A tyrosine on a short helix, flanked by a proline, a glutamine and nearby arginines, marks the binding site on this target, a 2Fe-2S ferredoxin-type domain-containing protein from a Spirochaetales bacterium.

Target sequence: MKINLILNGEDVTLAGDSDESLFEVLKRETPLFQTAVCCQKGTCGRCHLLLDGREVPSCLVPLYQARQREIITPEGFAHTDDHKLFRSLLDEEGLVFCTQCTDAQIFHLNAYIEQFPNPSDEELRAALSEIPCRCGSRPVLEKGLRRLIEIKEVGRAIRH

The starting binder, a 64-residue minibinder with three helices: GLSLEELIQKLKKYDEAFFSNQPLTVEDLREYFEVVKAFKKVAEEKGFDEDEILEKLFEEFRNQ

Predicted complex (target, then binder):
Amino acid sequence: MKINLILNGEDVTLAGDSDESLFEVLKRETPLFQTAVCCQKGTCGRCHLLLDGREVPSCLVPLYQARQREIITPEGFAHTDDHKLFRSLLDEEGLVFCTQCTDAQIFHLNAYIEQFPNPSDEELRAALSEIPCRCGSRPVLEKGLRRLIEIKEVGRAIRH
Amino acid sequence: GLSLEELIQKLKKYDEAFFSNQPLTVEDLREYFEVVKAFKKVAEEKGFDEDEILEKLFEEFRNQ
Repeated sequence: MKINLILNGEDVTLAGDSDESLFEVLKRETPLFQTAVCCQKGTCGRCHLLLDGREVPSCLVPLYQARQREIITPEGFAHTDDHKLFRSLLDEEGLVFCTQCTDAQIFHLNAYIEQFPNPSDEELRAALSEIPCRCGSRPVLEKGLRRLIEIKEVGRAIRH
Repeated sequence: GLSLEELIQKLKKYDEAFFSNQPLTVEDLREYFEVVKAFKKVAEEKGFDEDEILEKLFEEFRNQ
């Protein structure tokens, strides 16, 4: 099958089988996800993307579900003001970048607060645990995320 | 195994969940992917165009 979609703001056509995952097709047909080692079980977070604003594990999403939708990948997200803001907050808190998980965690946590802008402490700690972390960055991620939530709350109050 | 009609009804359930932004667990998504694989196999065995069927199901929800 061939599908038309918007990928990181651009019109593209992807080709693949109906039972192929969106992740495998993106990795084959585009320069995206080239360094991502995906578990293909939906647990590692490295295949996560936004599908019409919804965070999904693309390794478990059939290709046809992307038809005529918008996809934002971690690579596309890295150019946004939201990414730059969160990264600057994390750098201030002393983030040590880990090539194994840091980009996936930043992407996931930004996506999380867009859907759940005022989490309880329990909900926030659960979100921080969803992407496996082997580099010990979780305390820095938590501090930066709490600051990001406050900044976004103030920003929403100013705009309305 | 499930009939083609039963597989189509399962696909409609998952397609609706995607369009309505309903929460889907990792386990739900794994089942969904197995249903897509089973649907492709049964549709091919019966000589149906699975891409055409999937496109019609997708368009049904897009137009709601």

All structures and binding changes here are computational predictions, and none has been observed experimentally. Each variant is compared with the working design, the best so far, which is replaced only by a superior variant.

What happens when the binder receives F19I and L29F? Predicted affinity is about unchanged. On helix 2, Phe29 keeps the leucine's contacts with the target's Pro57 and Leu60 and adds Val56 and Val61, while helix 1 position 19 still only grazes target Arg69. This hydrophobic patch seems to accommodate a ring, though some packing is lost elsewhere.

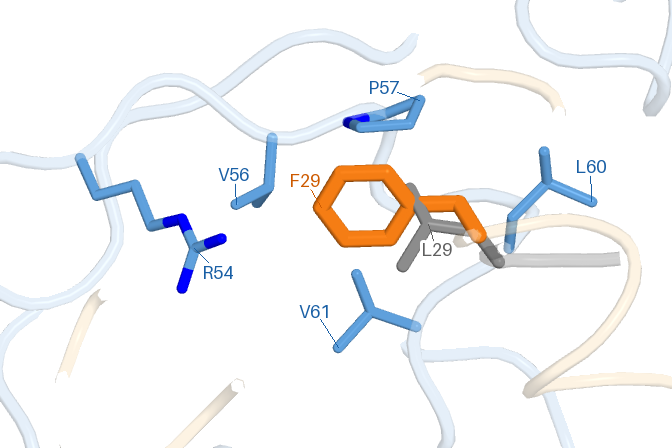
L29F beside target Val56, Pro57, Leu60 and Val61, with the old side chain gray, the new one orange and target residues blue. The close-ups each come from a single predicted structure, whose polar contacts are dashed; the text follows the consensus of the predictions, so the two can differ.

How does the binder fare with F18A and F33W? Predicted affinity decreases sharply. Phe18, on helix 1, lies against the target's Leu51, Val61 and Gln65, and alanine gives up that packing. On helix 2, Trp33 retains the phenylalanine's contacts with target Asp19, Glu20, Ser21 and Pro62 and adds Val61. The missing ring at 18 is a plausible cause, but tryptophan's bulk may also contribute.

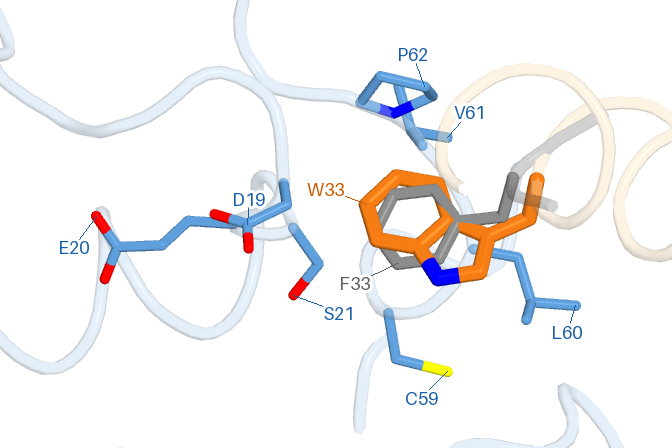
F33W with target Asp19, Glu20, Ser21, Val61 and Pro62.

What do A17W and F33Y do? The variant is inferior by the score. Tyr33 hydrogen-bonds to the target backbone at Asp19 and Ser21, but binder Gln22 loses its backbone bond to target Arg54. Trp17, on helix 1, only brushes that arginine, as alanine does. The new bonds may not repay the cost of taking a hydroxyl out of water.

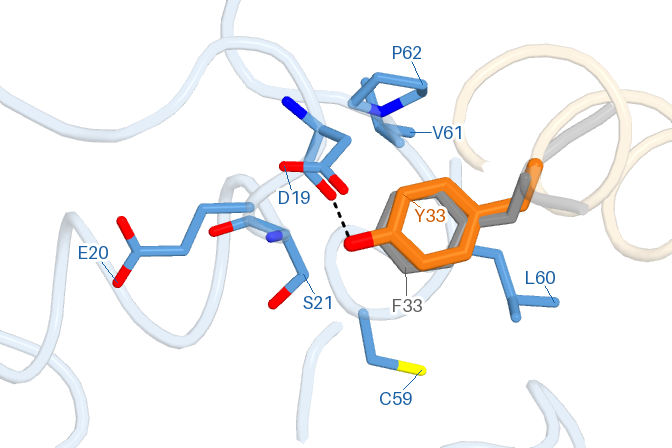
F33Y with target Asp19, Ser21 and Pro62.

What follows from F18Y with Q22L? Predicted affinity decreases. Tyr18 keeps target Gln65 but loses Leu51 and Val61, nonpolar partners that would suit a hydroxyl poorly. In the binder's loop, Leu22 no longer makes the backbone hydrogen bond to target Arg54. Either loss could matter.

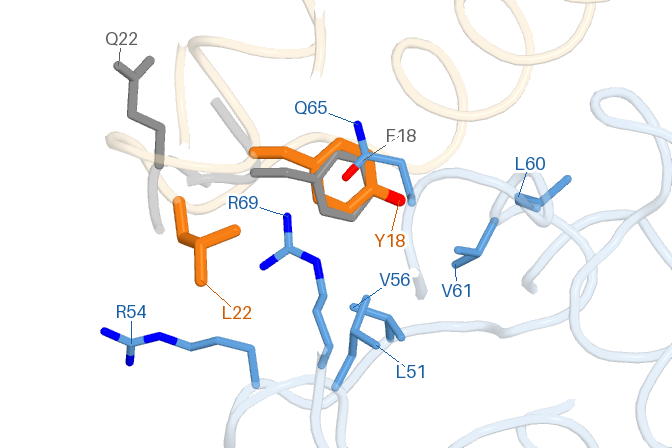
F18Y and Q22L near target Leu51, Arg54, Val61 and Gln65.

Where do P23Q and V36W leave the binder? This variant is inferior by the score. Loop residue Gln23 hardly touches the target. On helix 2, Trp36 extends the valine's contact with target Pro62 to Tyr64, while binder Asp15 and Tyr32 both lose hydrogen bonds to that tyrosine. The large ring may disturb their arrangement.

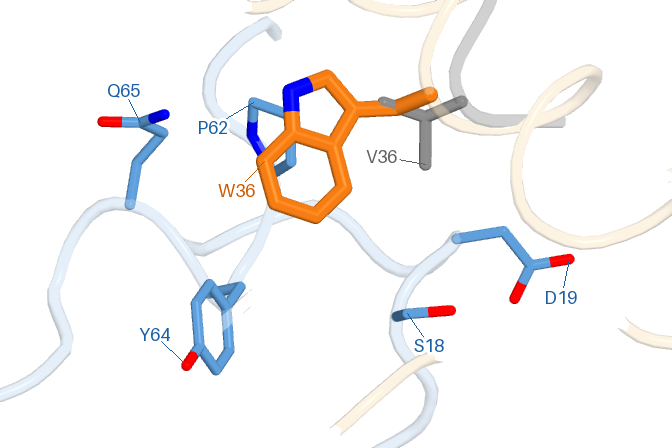
V36W beside target Pro62 and Tyr64.

And V36P together with D51S? Predicted affinity decreases. Pro36 touches the target's Asp19, Pro62 and Tyr64, but proline tends to strain a helix, and binder Asp15 loses its hold on Tyr64. On helix 3, Ser51 gives up the aspartate's packing and hydrogen bond to target Met1.

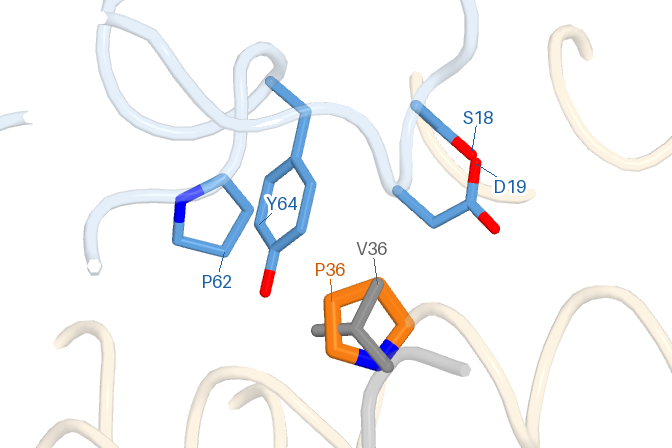
V36P near target Asp19, Pro62 and Tyr64.

What is the effect of K37H and L54E? The score is essentially level. His37, on helix 2, hydrogen-bonds to target Asp19, which the lysine scarcely reaches. On helix 3, position 54 trades packing against target Tyr64 for Met1, and binder Asp51 loses its Met1 contacts. Gains and losses may cancel.

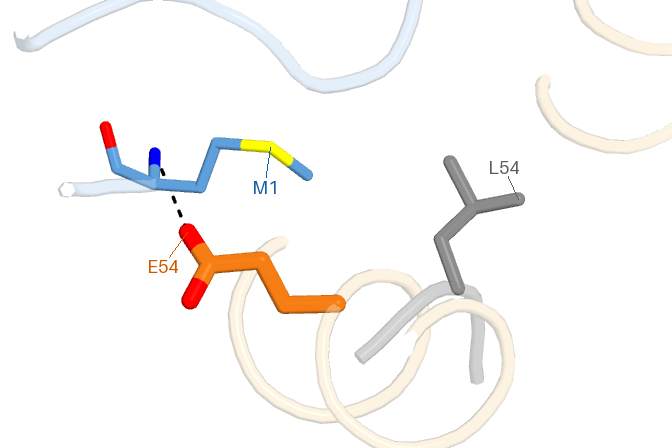
L54E near target Met1, with the old binder overlaid on the new pose.

How do Y32M and F58I compare with the working design? Predicted affinity holds about steady. On helix 2, Met32 still packs against the target's Pro62 and Gln65 but lacks the tyrosine's hydrogen bonds to Tyr64 and Gln65. On helix 3, Ile58 touches Tyr64 instead of Gln65, Arg67 and Arg69. Binder Asp15 leaves Tyr64 and Gln65 for a salt bridge with Arg69, perhaps compensating.

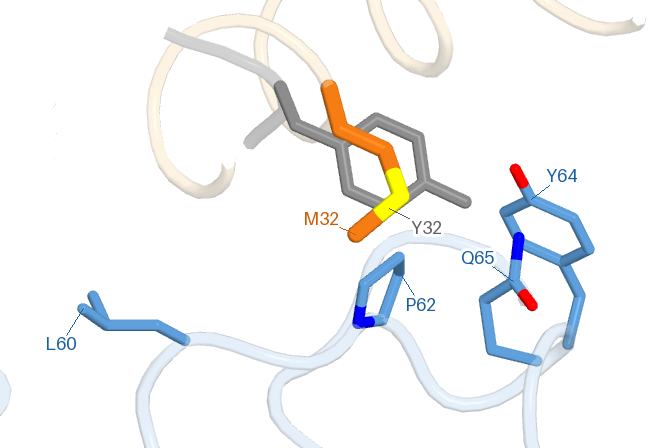
Y32M with target Pro62, Tyr64 and Gln65.

What comes of F19L and Y32I? The variant is inferior by the score. Leu19 stays at the margin by target Arg69, while Ile32 retains only target Pro62, losing Tyr64 and Gln65. A short, branched side chain probably covers this surface less well than tyrosine or methionine.

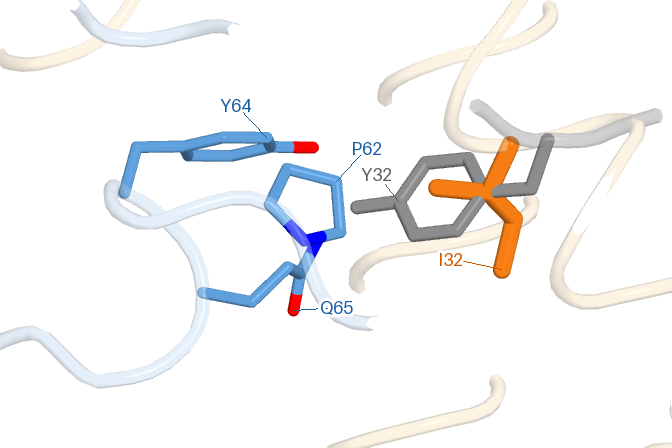
Y32I with target Pro62, Tyr64 and Gln65.

What about Y32F and D51N? Predicted affinity barely moves. Phe32 packs against the target's Pro62, Tyr64 and Gln65 without the hydroxyl's hydrogen bonds, and Asn51 touches target Met1 without bonding to its backbone. This suggests that coverage matters more at 32 than hydrogen bonding.

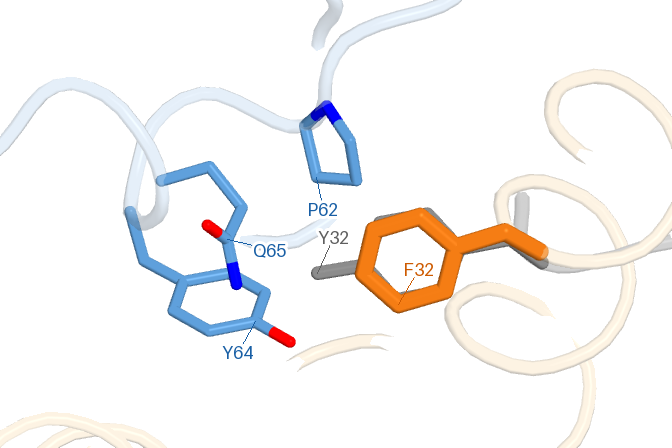
Y32F with target Pro62, Tyr64 and Gln65.

How does the binder respond to Q22G and L29E? Predicted affinity decreases steeply. The complex cannot be modelled reliably, so its new contacts are unknown. Glutamate puts a charge where leucine meets the target's nonpolar Pro57 and Leu60, and glycine may loosen the loop that bonds to target Arg54. Both explanations are tentative.

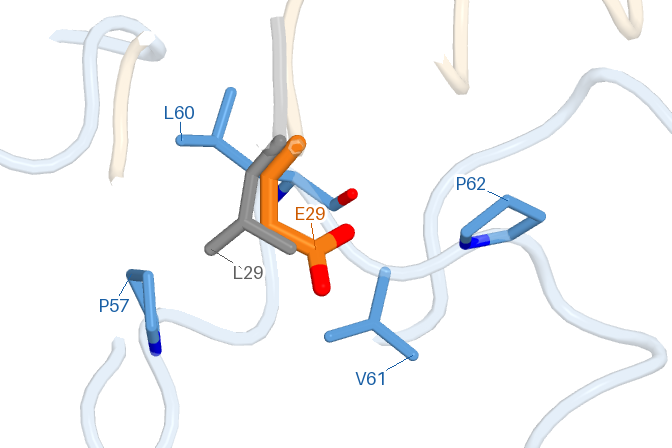
L29E near target Pro57 and Leu60.

What results from A17E and F58Y? The variant is neither superior nor inferior by the score. Glu17 only skims target Arg54. Tyr58 hydrogen-bonds to target Arg69 and the backbone of Arg67, and packs on Tyr64, Gln65 and Arg67. The contacts do not explain why these additions bring no gain.

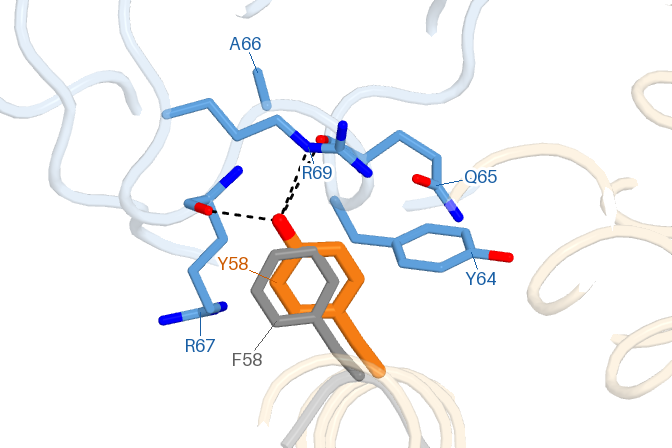
F58Y among target Tyr64, Gln65, Arg67 and Arg69.

How do F33N and D51L turn out? Predicted affinity decreases. Asn33 bonds to the backbone of target Leu60 but abandons Pro62 and the Asp19 to Ser21 loop, so it may be too small and polar here. Leu51 touches target Met1 without the aspartate's hydrogen bond, and binder helix 3 loses some packing on target Gln65 and Arg67.

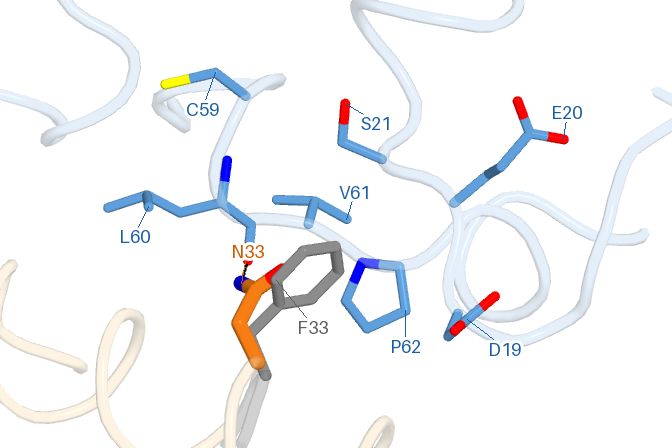
F33N near target Asp19, Ser21, Leu60 and Pro62.

What does pairing A17E with F33L do? Predicted affinity stays much the same. Glu17 has no lasting contact with the target. Leu33 also leaves the target's Asp19 to Ser21 loop, but packs against Leu60 and Pro62. An aromatic ring therefore seems dispensable at 33 when nonpolar contact remains.

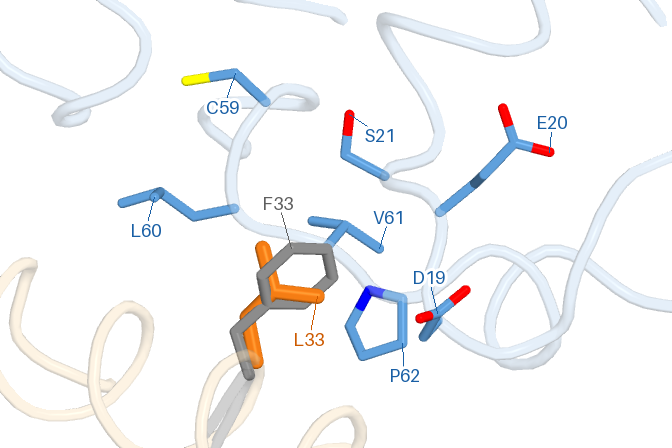
F33L near target Leu60 and Pro62.

What happens with F33M and E59D? Predicted affinity increases, and this variant becomes the working design. Met33 lets go of target Asp19 and Glu20, keeps Ser21 and Pro62, and adds Leu60 and Val61; its flexible chain may follow this surface better than a ring. On helix 3, Asp59 forms a salt bridge with target Arg67, whereas glutamate only brushes Gln68. Binder Lys40 also gains a salt bridge with target Asp17. Neither mutation is tested alone, so the credit cannot be divided.

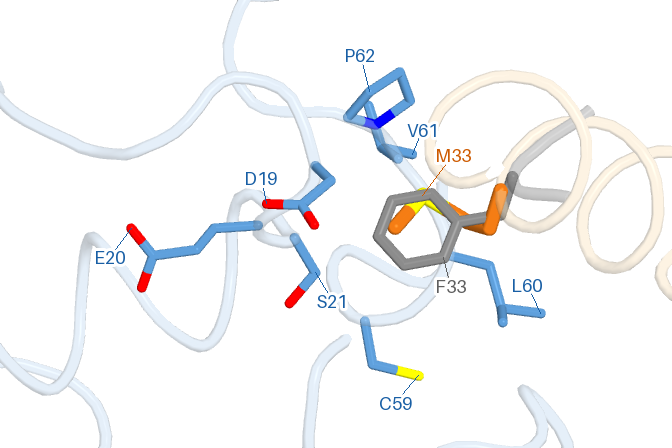
F33M with target Ser21, Leu60, Val61 and Pro62.

With those mutations in place, what do D15N and F58L do? The variant is superior by the score, and both are carried forward. On helix 1, Asn15 preserves the aspartate's hydrogen bonds to target Tyr64 and Gln65, though not its packing on Tyr64. Leu58 keeps target Tyr64, Gln65 and Arg67 but releases Arg69. Elsewhere, binder Val36 gains packing on Tyr64, and binder Arg62 bonds to the Arg67 backbone despite their like charges, while Lys40 loses its new salt bridge. These mixed changes do not clearly explain the gain.

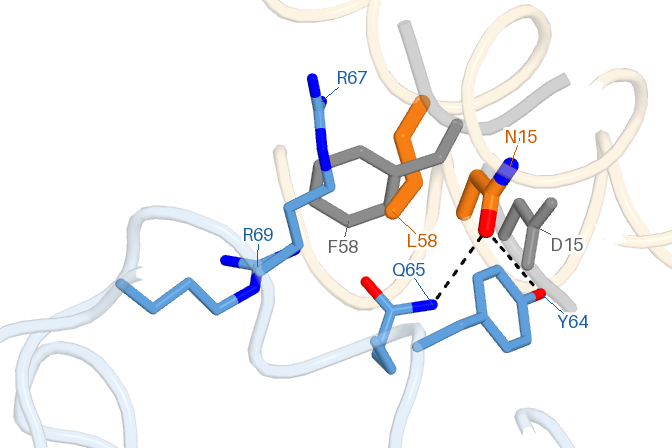
F58L and D15N with target Tyr64, Gln65, Arg67 and Arg69.

The best design overall carries D15N, F33M, F58L and E59D. Its predicted affinity is far higher than the starting binder's, and its interface is modelled with confidence.

Final sequence: GLSLEELIQKLKKYNEAFFSNQPLTVEDLREYMEVVKAFKKVAEEKGFDEDEILEKLLDEFRNQ

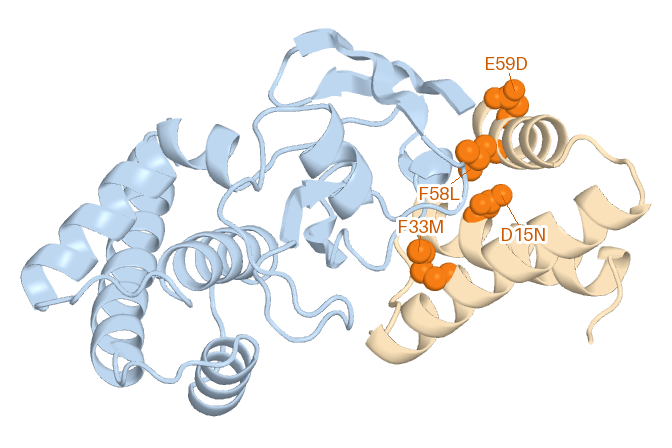
The final complex, with the target pale blue, the binder pale orange and side chains that differ from the start as orange spheres.

For this target, the predictions favor nonpolar coverage of the stretch from Pro57 to Pro62. On the binder, that means leucine or phenylalanine at 29, methionine at 33 and a compact valine at 36, with Phe18 against target Leu51 and Gln65. Binder position 32 appears to need enough reach to meet target Gln65, which tyrosine, phenylalanine and methionine provide.

Around that core, the favored binder has Asn15 hydrogen-bonding to target Tyr64 and Gln65, Leu58 packing beside them, Asp59 and Lys40 pairing with target Arg67 and Asp19, and the loop backbone at Gln22 bonding to target Arg54. Since every mutation comes with a partner, the cautions are inferences: avoid charge at binder position 29, alanine or tyrosine at 18, isoleucine at 32, tryptophan, tyrosine or asparagine at 33, and tryptophan or proline at 36.